The binder covers a mixed surface on a bacterial molybdopterin synthase sulfur carrier subunit. A short strand runs into a long loop where hydrophobic side chains alternate with polar and acidic ones, and helical segments alongside add both positive and negative charges.

Target sequence: MAHVTITAALARYTNGKTQFEYPNVATIKQLIRAFSEEFPEIKPHLEEGAAYAIDGQLFQESLLEPIQPDSEVHILPQLAGG

The starting binder is an antibody Fv: VH: DVQLQESGPSLVKPSQTLSLTCSVTGDLLFVPSWSWIRKFPGNRLEYMGFVSFGGQIHYNPSLKSRISITRDTSKNQYYLDLNSVTTEDTATYYCANLNLRYWGQGTLVTVSA VL: DIVLTQSPATLSVTPGNSVSLSCRASQSVDKYLHWYQQKSHESPRLLIKYASKLMSGIPSRFSGSGSGTDFTLSINSVETEDFGMYFCQQSEDTQVTFGGGTKLEIK

Computed backbone of the complex, before any changes:
């Protein structure tokens, strides 16, 4: 189970939920796909501009980046001006 | 800015191991995973594989018995070993980041007796 | 693996005319199809990501379209600097593949 936390800014697309568990996701792209099946409106915000903290390391625009089965993933939206 | 530079021998004999180094410099905050790609004579590109930040490896299945991709994170260096080469492994070898946005300049490796 | 078939293999064009380059995938790659330009003695340059997203610094005469299995790179009013090789690349899964390329040359 990948353990996913999103910021409050992204929670507008998930009915306020900020913590998720997704089984069987091996890459950021698979995570986006699983997330988007549940919450279709979040997809464009995850594919571009978002930063992913996977077990403390930051990634951006790296959709094939591997996720370990028990990884802690934080999704940070890109903010205007930085 | 991220800069990549391939290095290694330009000539390798058949049956030997081709060994290359990719040296990475610049702002690496968001670019910690690296790929190897080669271009054959005749302009065919082949993705060879990558190593992730966490040390996960993915190889092109056609190379799986011969390829090894390793890294030394303390030097920001990534290594390609290709065993048992033949003349069909003659190509320009590139390193690149995982999403293939940043590429090295390439190094031509000729496999010849 | 996912095979990408590019056509035509060679495309001869007079500067000022427009062209379209085809990339077809053996199975769906959704929108995870990207276009590269490679000129002689240079590394590949990413032009278009996710089928249609033009990269910063790439002239607006380049555009991409398609999804699933059928993709097109279009160049409106080809300029002399555009001649070279064009490759498509898919990132649907970790077994990344490239198309065989289209050579764009002066007619």
């Amino acid at each position: 189970m990948a353990h996913v936390t999103i910021t409050a800014a992204l929670a507008r697309y998930t009915n306020g939920k900020t913590q998720f568990e997704y089984p069987n996701v091996a890459t950021i792209k698979q995570l986006i796909r699983a997330f988007s099946e549940e919450f279709p409106e979040i997809k464009p915000h995850l594919e571009e501009g978002a930063a992913y903290a996977i077990d403390g390391q930051l990634f951006q625009e790296s959709l094939l980046e591997p996720i370990q089965p028990d990884s802690e993933v934080h999704i940070l939206p890109q903010l205007a001006g930085g | 800015d991220v800069q990549l530079q391939e290095s290694g021998p330009s000539l390798v004999k058949p049956s030997q191991t081709l060994s290359l180094t990719c040296s990475v410099t610049g702002d690496l905050l968001f670019v910690p995973s690296w790929s190897w790609i080669r271009k054959f004579p005749g302009n065919r590109l082949e993705y060879m594989g990558f190593v992730s930040f966490g040390g996960q490896i993915h190889y092109n299945p056609s190379l799986k018995s011969r390829i090894s991709i390793t890294r030394d994170t303390s030097k920001n260096q990534y290594y390609l070993d290709l065993n048992s080469v033949t003349t069909e492994d003659t190509a320009t070898y590139y390193c690149a980041n995982l999403n293939l946005r940043y590429w090295g300049q390439g190094t031509l490796v000729t496999v010849s007796a | 693996d996912i095979v990408l078939t590019q056509s035509p293999a060679t495309l001869s064009v007079t500067p000022g005319n427009s062209v379209s380059l085809s990339c077809r995938a053996s199975q769906s790659v959704d929108k995870y199809l990207h276009w590269y330009q490679q000129k002689s003695h240079e590394s590949p340059r990413l032009l278009i990501k996710y089928a249609s997203k033009l990269m910063s610094g790439i002239p607006s005469r380049f555009s991409g379209s398609g999804s699933g299995t059928d993709f097109t790179l279009s160049i409106n009013s080809v300029e002399t600097e555009d001649f070279g090789m064009y490759f498509c690349q898919q990132s649907e899964d970790t077994q990344v593949t490239f198309g065989g390329g289209t050579k764009l040359e002066i007619k």

Binder residues carry H: for the heavy chain or L: for the light chain, and target residues have no prefix. Numbering is sequential along each chain and follows no antibody scheme. All structures and outcomes here are computed predictions, with no experiment to confirm them.

At the start, the heavy chain lies over the strand from Gln57 to Phe59 and the loop out to Gln68. The light chain meets Lys29, Arg33, Glu47, Glu48 and part of the same loop. Each variant is built on and compared with the current lead, initially the starting design.

## Variant 1: L:S91W

With L:S91W, in CDR-L3, predicted affinity is far lower. L:Ser91 hydrogen bonds to Lys29 through its backbone and rests against Leu64. With tryptophan, no reliable bound structure emerges, which suggests that the large indole has no room here.

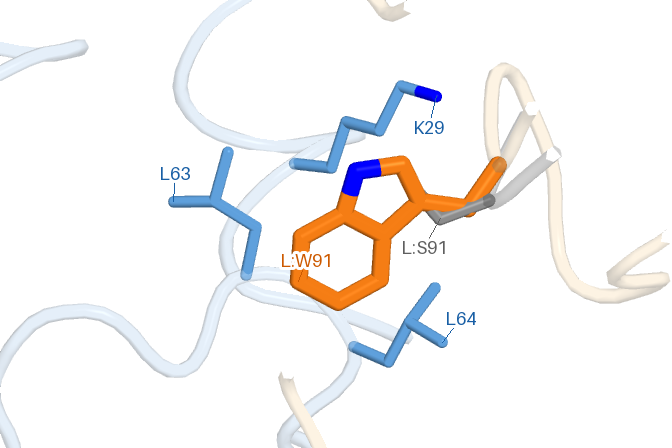
L:S91W is shown with Lys29, Leu63 and Leu64, with the old side chain gray, the new one orange and target residues blue. These views use one predicted model apiece and draw its polar contacts as dashes; only those that persist from model to model count as bonds in the text.

## Variant 2: H:Q56E

H:Q56E, in CDR-H2, leaves predicted affinity about the same. Glutamate has nearly the shape of glutamine and likewise lies against Pro66 and hydrogen bonds to Gln68. H:Phe53 gains a backbone hydrogen bond to Glu65, to no evident benefit. The mutation is not kept.

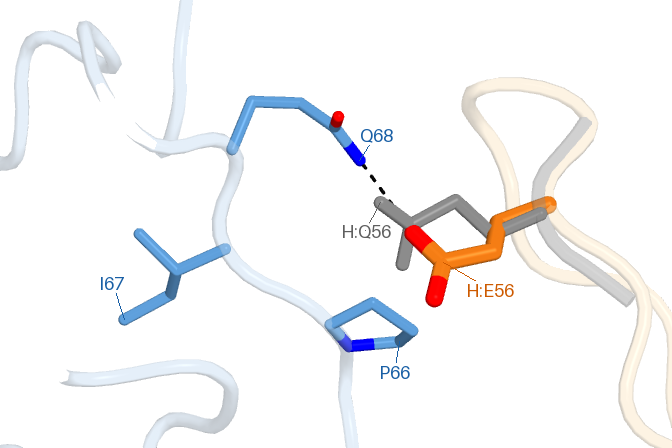
H:Q56E appears beside Pro66, Ile67 and Gln68.

## Variant 3: L:Y50E

The CDR-L2 mutation L:Y50E is predicted to bind better. The tyrosine packs against Glu48 and Leu63, whereas the glutamate gives up that packing and brings a negative charge close to Glu48. L:Tyr32 also loses its hydrogen bond to Glu47. These changes look unfavorable, so the contacts do not explain the gain. This variant becomes the current lead.

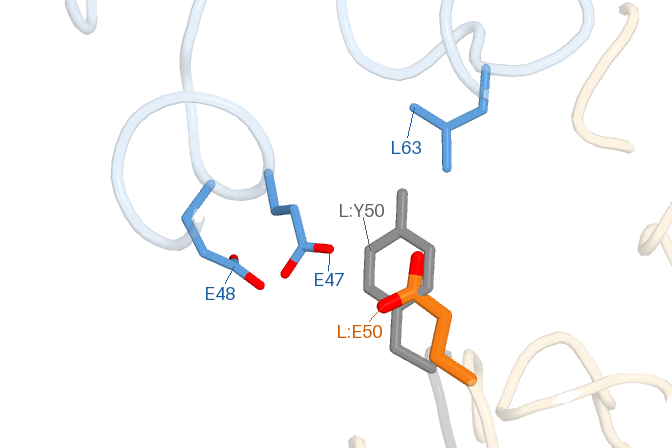
L:Y50E is drawn with Glu47, Glu48 and Leu63.

## Variant 4: H:S33E

Predicted affinity falls steeply with H:S33E, in CDR-H1. The serine hydrogen bonds to Glu65, and once it is replaced the complex cannot be modelled with confidence. A likely reason is that a small hydroxyl suited to the target's carboxylate gives way to a longer side chain that repels it.

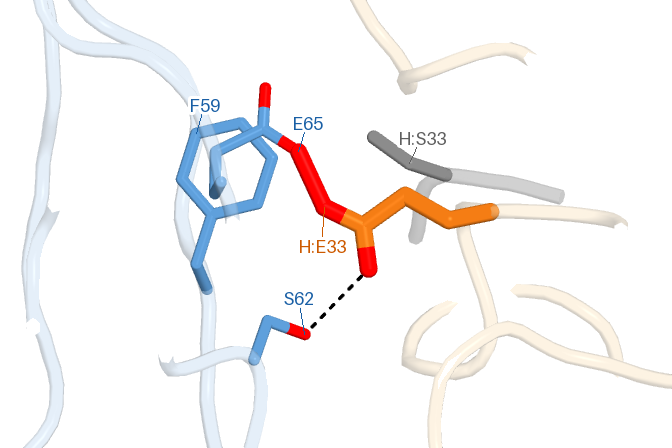
The view of H:S33E includes Phe59, Ser62 and Glu65.

## Variant 5: H:S52R

H:S52R, in CDR-H2, is predicted to bind much worse. H:Ser52 sits against Pro66, while the arginine variant has no dependable placement on the target. Nearby Glu65 might seem to invite a positive charge, but the space is probably too tight for so long a side chain.

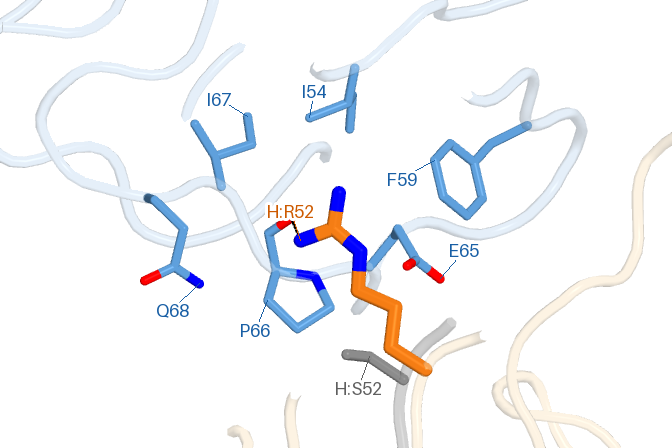
H:S52R is shown among Ile54, Phe59, Glu65, Pro66, Ile67 and Gln68.

## Variant 6: H:F50V

For H:F50V, also in CDR-H2, predicted affinity is lower. The phenylalanine packs against Pro66, a pairing that commonly suits aromatic rings. Valine makes no consistent contact with the target, so it seems that hydrophobic character is not enough without the reach.

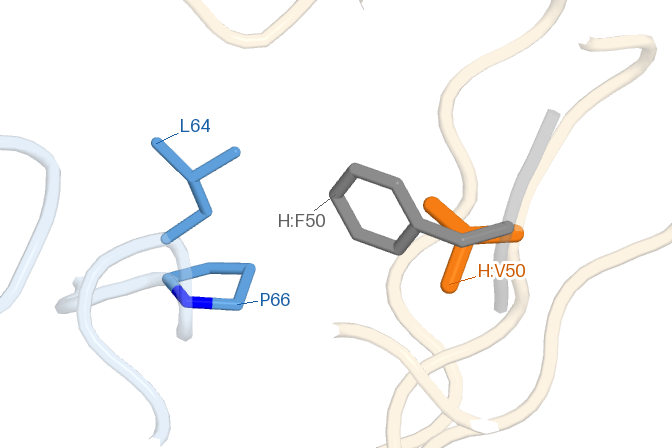
H:F50V appears with Leu64 and Pro66.

## Variant 7: L:V96P

The variant with L:V96P, in CDR-L3, is predicted to bind worse. Valine and proline both only graze Leu64, so the contacts leave the loss unexplained. Proline restricts the backbone and may disturb the shape of this binder loop.

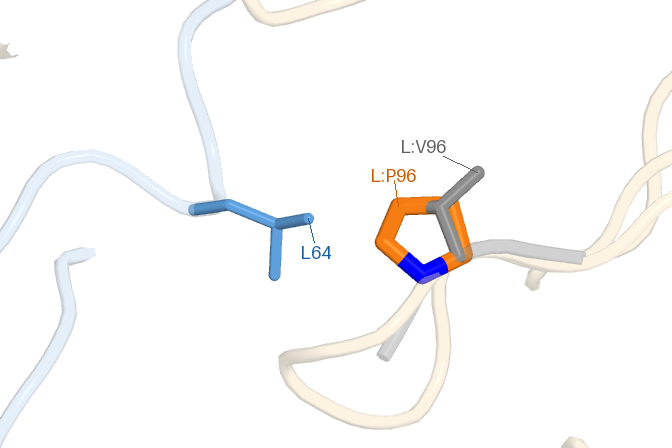
L:V96P is drawn next to Leu64.

## Variant 8: L:Y32E

L:Y32E, in CDR-L1, lowers predicted affinity greatly. The tyrosine packs against both Lys29 and Leu63, but the glutamate keeps only the contact with Lys29. Although its charge complements the lysine, it appears to be a poor substitute for a broad ring that also covers the leucine.

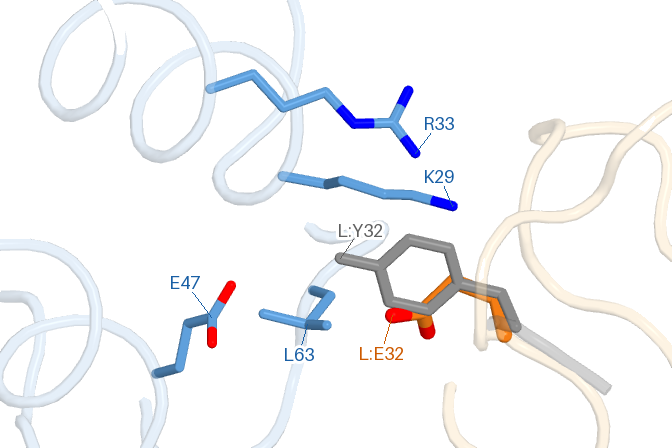
L:Y32E is shown with Lys29, Arg33, Glu47 and Leu63.

## Variant 9: L:V96R

With L:V96R, the binder is predicted to bind far worse. Arginine packs against Leu64, which valine scarcely reaches, so the added contact brings no reward. Placing a bulky, charged group beside a leucine may be costly. Together with the proline variant, this suggests that valine suits the local structure despite touching the target so little.

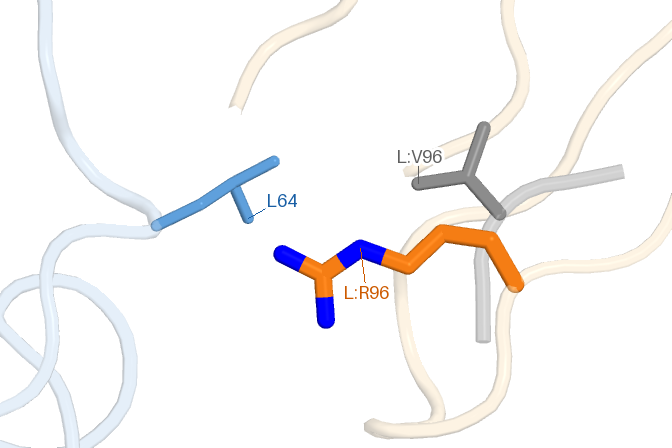
The view of L:V96R includes Leu64.

## Variant 10: H:P32K

Predicted affinity is higher with H:P32K, in CDR-H1. The proline touches Gln57 and Phe59 in the starting design but has no stable target contact in the current lead. Lysine hydrogen bonds to the backbone of Leu58 and packs against Phe59, as suits a long aliphatic chain with a polar tip. This plausibly outweighs the loss of H:Phe53 packing on Phe59 and of the H:Gln56 hydrogen bond to Gln68. The current lead now carries L:Y50E and H:P32K.

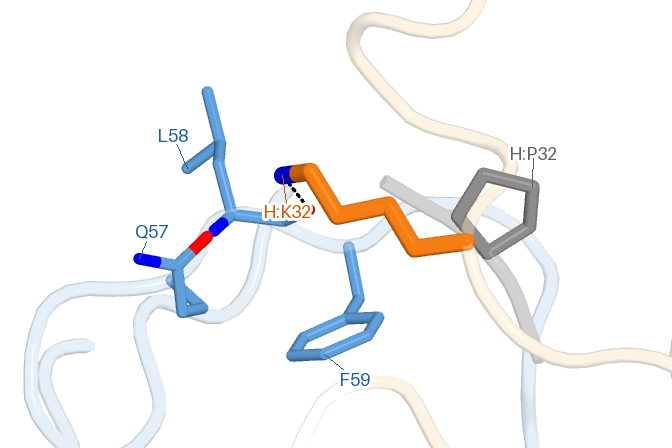
H:P32K appears beside Gln57, Leu58 and Phe59.

## Variant 11: L:S91M

L:S91M gives a much lower predicted affinity. Methionine keeps the backbone hydrogen bond to Lys29 and adds packing against Leu64, which the serine lacks in the current lead. However, L:Asp30 loses its salt bridge to Arg33 and L:Thr94 leaves Leu64. In the heavy chain, H:Leu29 and H:Phe53 gain contact with the strand, and H:Gln56 trades packing on Gln68 for a hydrogen bond. As with tryptophan, the likely trouble is bulk, here apparently shifting the way the Fv sits.

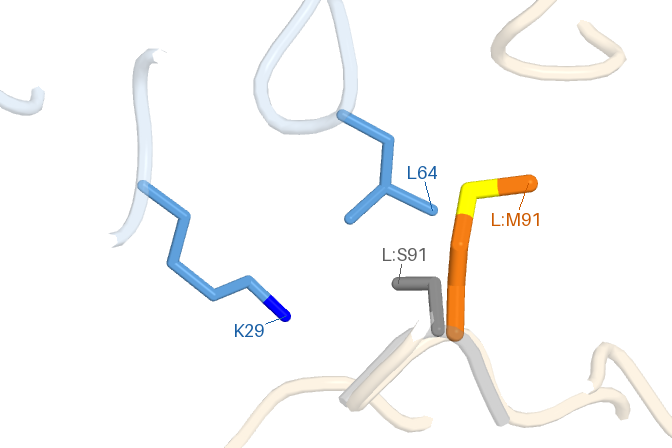
L:S91M is drawn with Lys29 and Leu64.

## Variant 12: H:K32L

The H:K32L variant is predicted to bind worse. Leucine loses both the hydrogen bond to Leu58 and the packing against Phe59, and holds no lasting contact of its own. H:Val31 picks up a backbone hydrogen bond to Leu58 and joins H:Phe53 against Phe59, while L:Thr94 loses Leu64. Lysine's advantage over both leucine and proline probably comes from its length and its hydrogen-bonding amine.

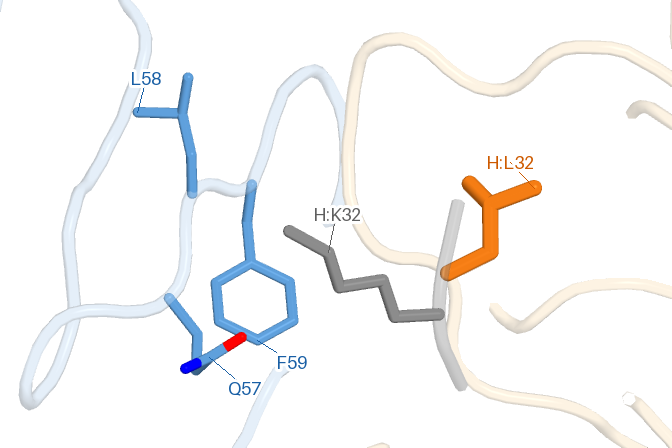
H:K32L is shown with Gln57, Leu58 and Phe59.

## Variant 13: L:K53T

Predicted affinity is essentially unchanged by L:K53T, in CDR-L2. The lysine's salt bridge to Glu48 disappears, and threonine makes no regular target contact. Meanwhile H:Phe53 regains Phe59 and H:Gln56 regains its hydrogen bond to Gln68. Either the salt bridge is worth little or those gains offset it. The current lead keeps its lysine.

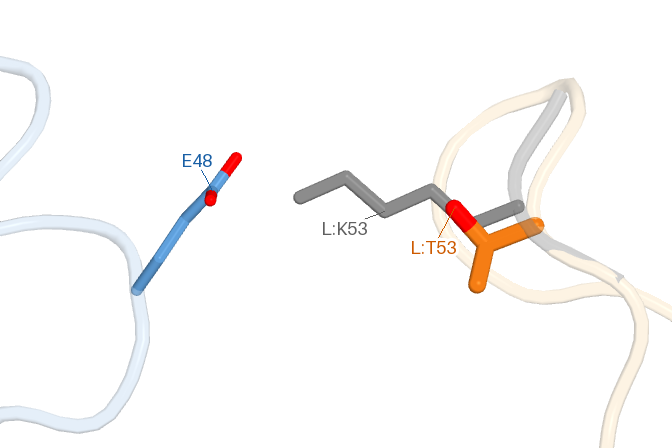
L:K53T appears next to Glu48.

## Variant 14: L:K31Q

L:K31Q, in CDR-L1, is predicted to bind worse. In the current lead, L:Lys31 forms a salt bridge with Glu47, which the neutral glutamine only brushes. L:Thr94 also loses contact with Leu64. The charge pairing at Glu47 therefore seems to matter more than the one at neighboring Glu48.

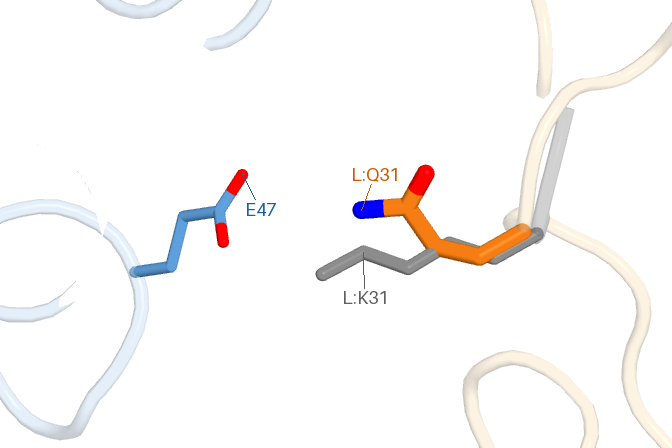
The view of L:K31Q includes Glu47.

## Variant 15: H:Q56E

Tried again on the current lead, H:Q56E makes no real difference to predicted affinity. Here the glutamine packs against Pro66 and Gln68. Glutamate keeps Pro66 and hydrogen bonds to Gln68, and H:Phe53 returns to Phe59. The position seems to accept an amide or an acid equally, and the mutation is not carried forward.

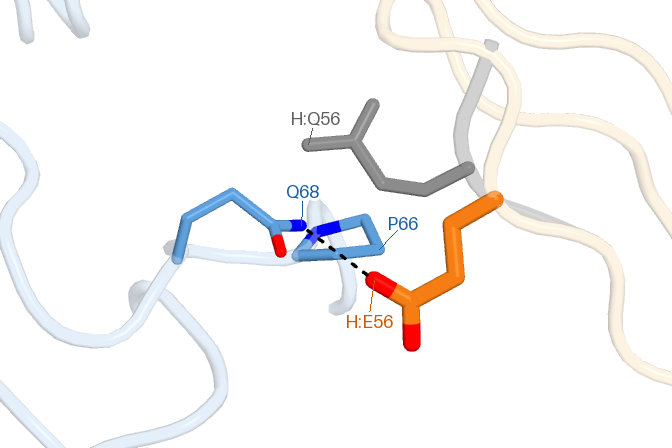
H:Q56E is drawn with Pro66 and Gln68.

## Variant 16: L:E92Q

Predicted affinity drops with L:E92Q, in CDR-L3. The glutamate forms salt bridges with Lys29 and Arg33, as well as a backbone hydrogen bond to Lys29. Glutamine keeps the backbone bond and hydrogen bonds to Lys29 in place of the salt bridges. Elsewhere, H:Leu29 settles against Leu58, H:Gln56 bonds to Gln68 and L:Thr94 leaves Leu64. Because the side chains are so alike in shape, the missing charge is the likeliest cause.

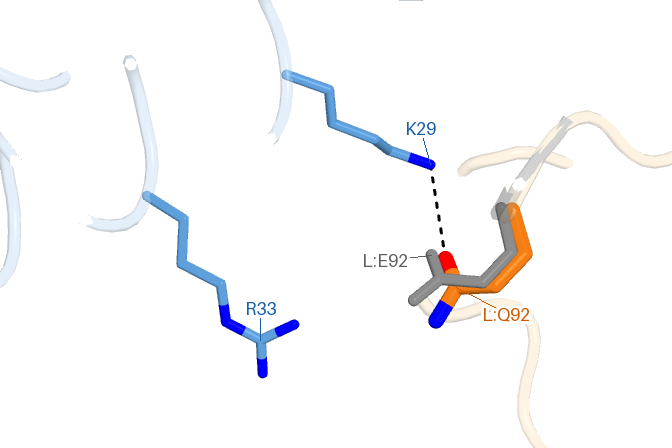
L:E92Q is shown beside Lys29 and Arg33.

## Variant 17: H:L29K

With H:L29K, in CDR-H1, the binder is predicted to bind about as well as the current lead. Leucine and lysine alike make only glancing contact with Leu58, which may be why such different side chains are tolerated. H:Lys32 gains a hydrogen bond to Gln57, H:Phe53 gains Phe59 and L:Thr94 loses Leu64, with no net effect. The leucine stays.

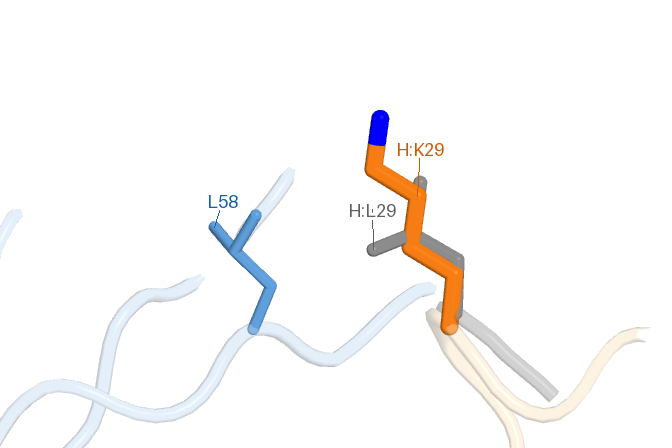
H:L29K appears with Leu58.

## Variant 18: L:Y32F

L:Y32F leaves predicted affinity roughly level. Phenylalanine packs against Lys29 and Leu63 just as tyrosine does. Set beside the large predicted loss with glutamate, this suggests that the ring does the work and the hydroxyl is dispensable. The current lead is retained.

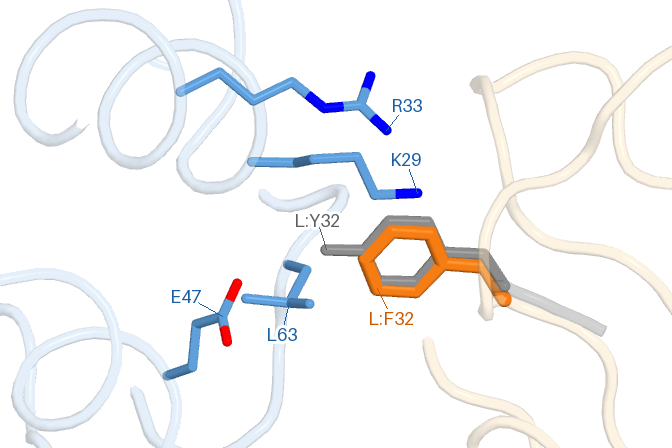
L:Y32F is drawn with Lys29, Arg33, Glu47 and Leu63.

## The resulting design

The best design carries L:Y50E and H:P32K. Its interface is modelled with confidence, and it is predicted to bind far better than the starting Fv.

Its sequence is: VH: DVQLQESGPSLVKPSQTLSLTCSVTGDLLFVKSWSWIRKFPGNRLEYMGFVSFGGQIHYNPSLKSRISITRDTSKNQYYLDLNSVTTEDTATYYCANLNLRYWGQGTLVTVSA VL: DIVLTQSPATLSVTPGNSVSLSCRASQSVDKYLHWYQQKSHESPRLLIKEASKLMSGIPSRFSGSGSGTDFTLSINSVETEDFGMYFCQQSEDTQVTFGGGTKLEIK

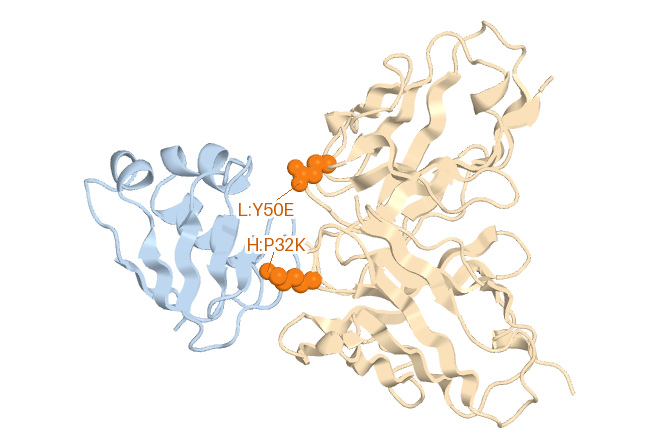
The whole complex is shown with the target pale blue, the binder pale orange and the side chains changed by L:Y50E and H:P32K as orange spheres.

## What the target wants from a binder

The predictions favor matched charges against the helices: an acid at L:92 for Lys29 and Arg33, and a lysine at L:31 for Glu47. Around Glu48, charge is a weaker guide. The lysine at L:53 is replaceable, and glutamate is preferred to tyrosine at L:50 for reasons the contacts do not reveal.

Along the strand and loop, they favor an aromatic ring at L:32 over Lys29 and Leu63, phenylalanine at H:50 against Pro66, and a long hydrogen bond donor such as lysine at H:32, reaching the Leu58 backbone and Phe59. Serine is preferred at H:33 facing Glu65, at H:52 beside Pro66 and at L:91 near Lys29 and Leu64. H:29 and H:56 tolerate the changes tried. H:Phe30 on the strand, H:Leu98 on Leu64 and Glu65, and H:Asn99, H:Arg101 and L:Lys49 around Glu61 also line the modelled interface, but their contributions are untested.

The predictions argue against enlarging those serines, pointing an acid at Glu65, removing the rings at L:32 and H:50, neutralizing L:Lys31 or L:Glu92, and replacing L:Val96 with proline or arginine. Extra contact with Leu64 is not favored when it takes a bulkier side chain to make it.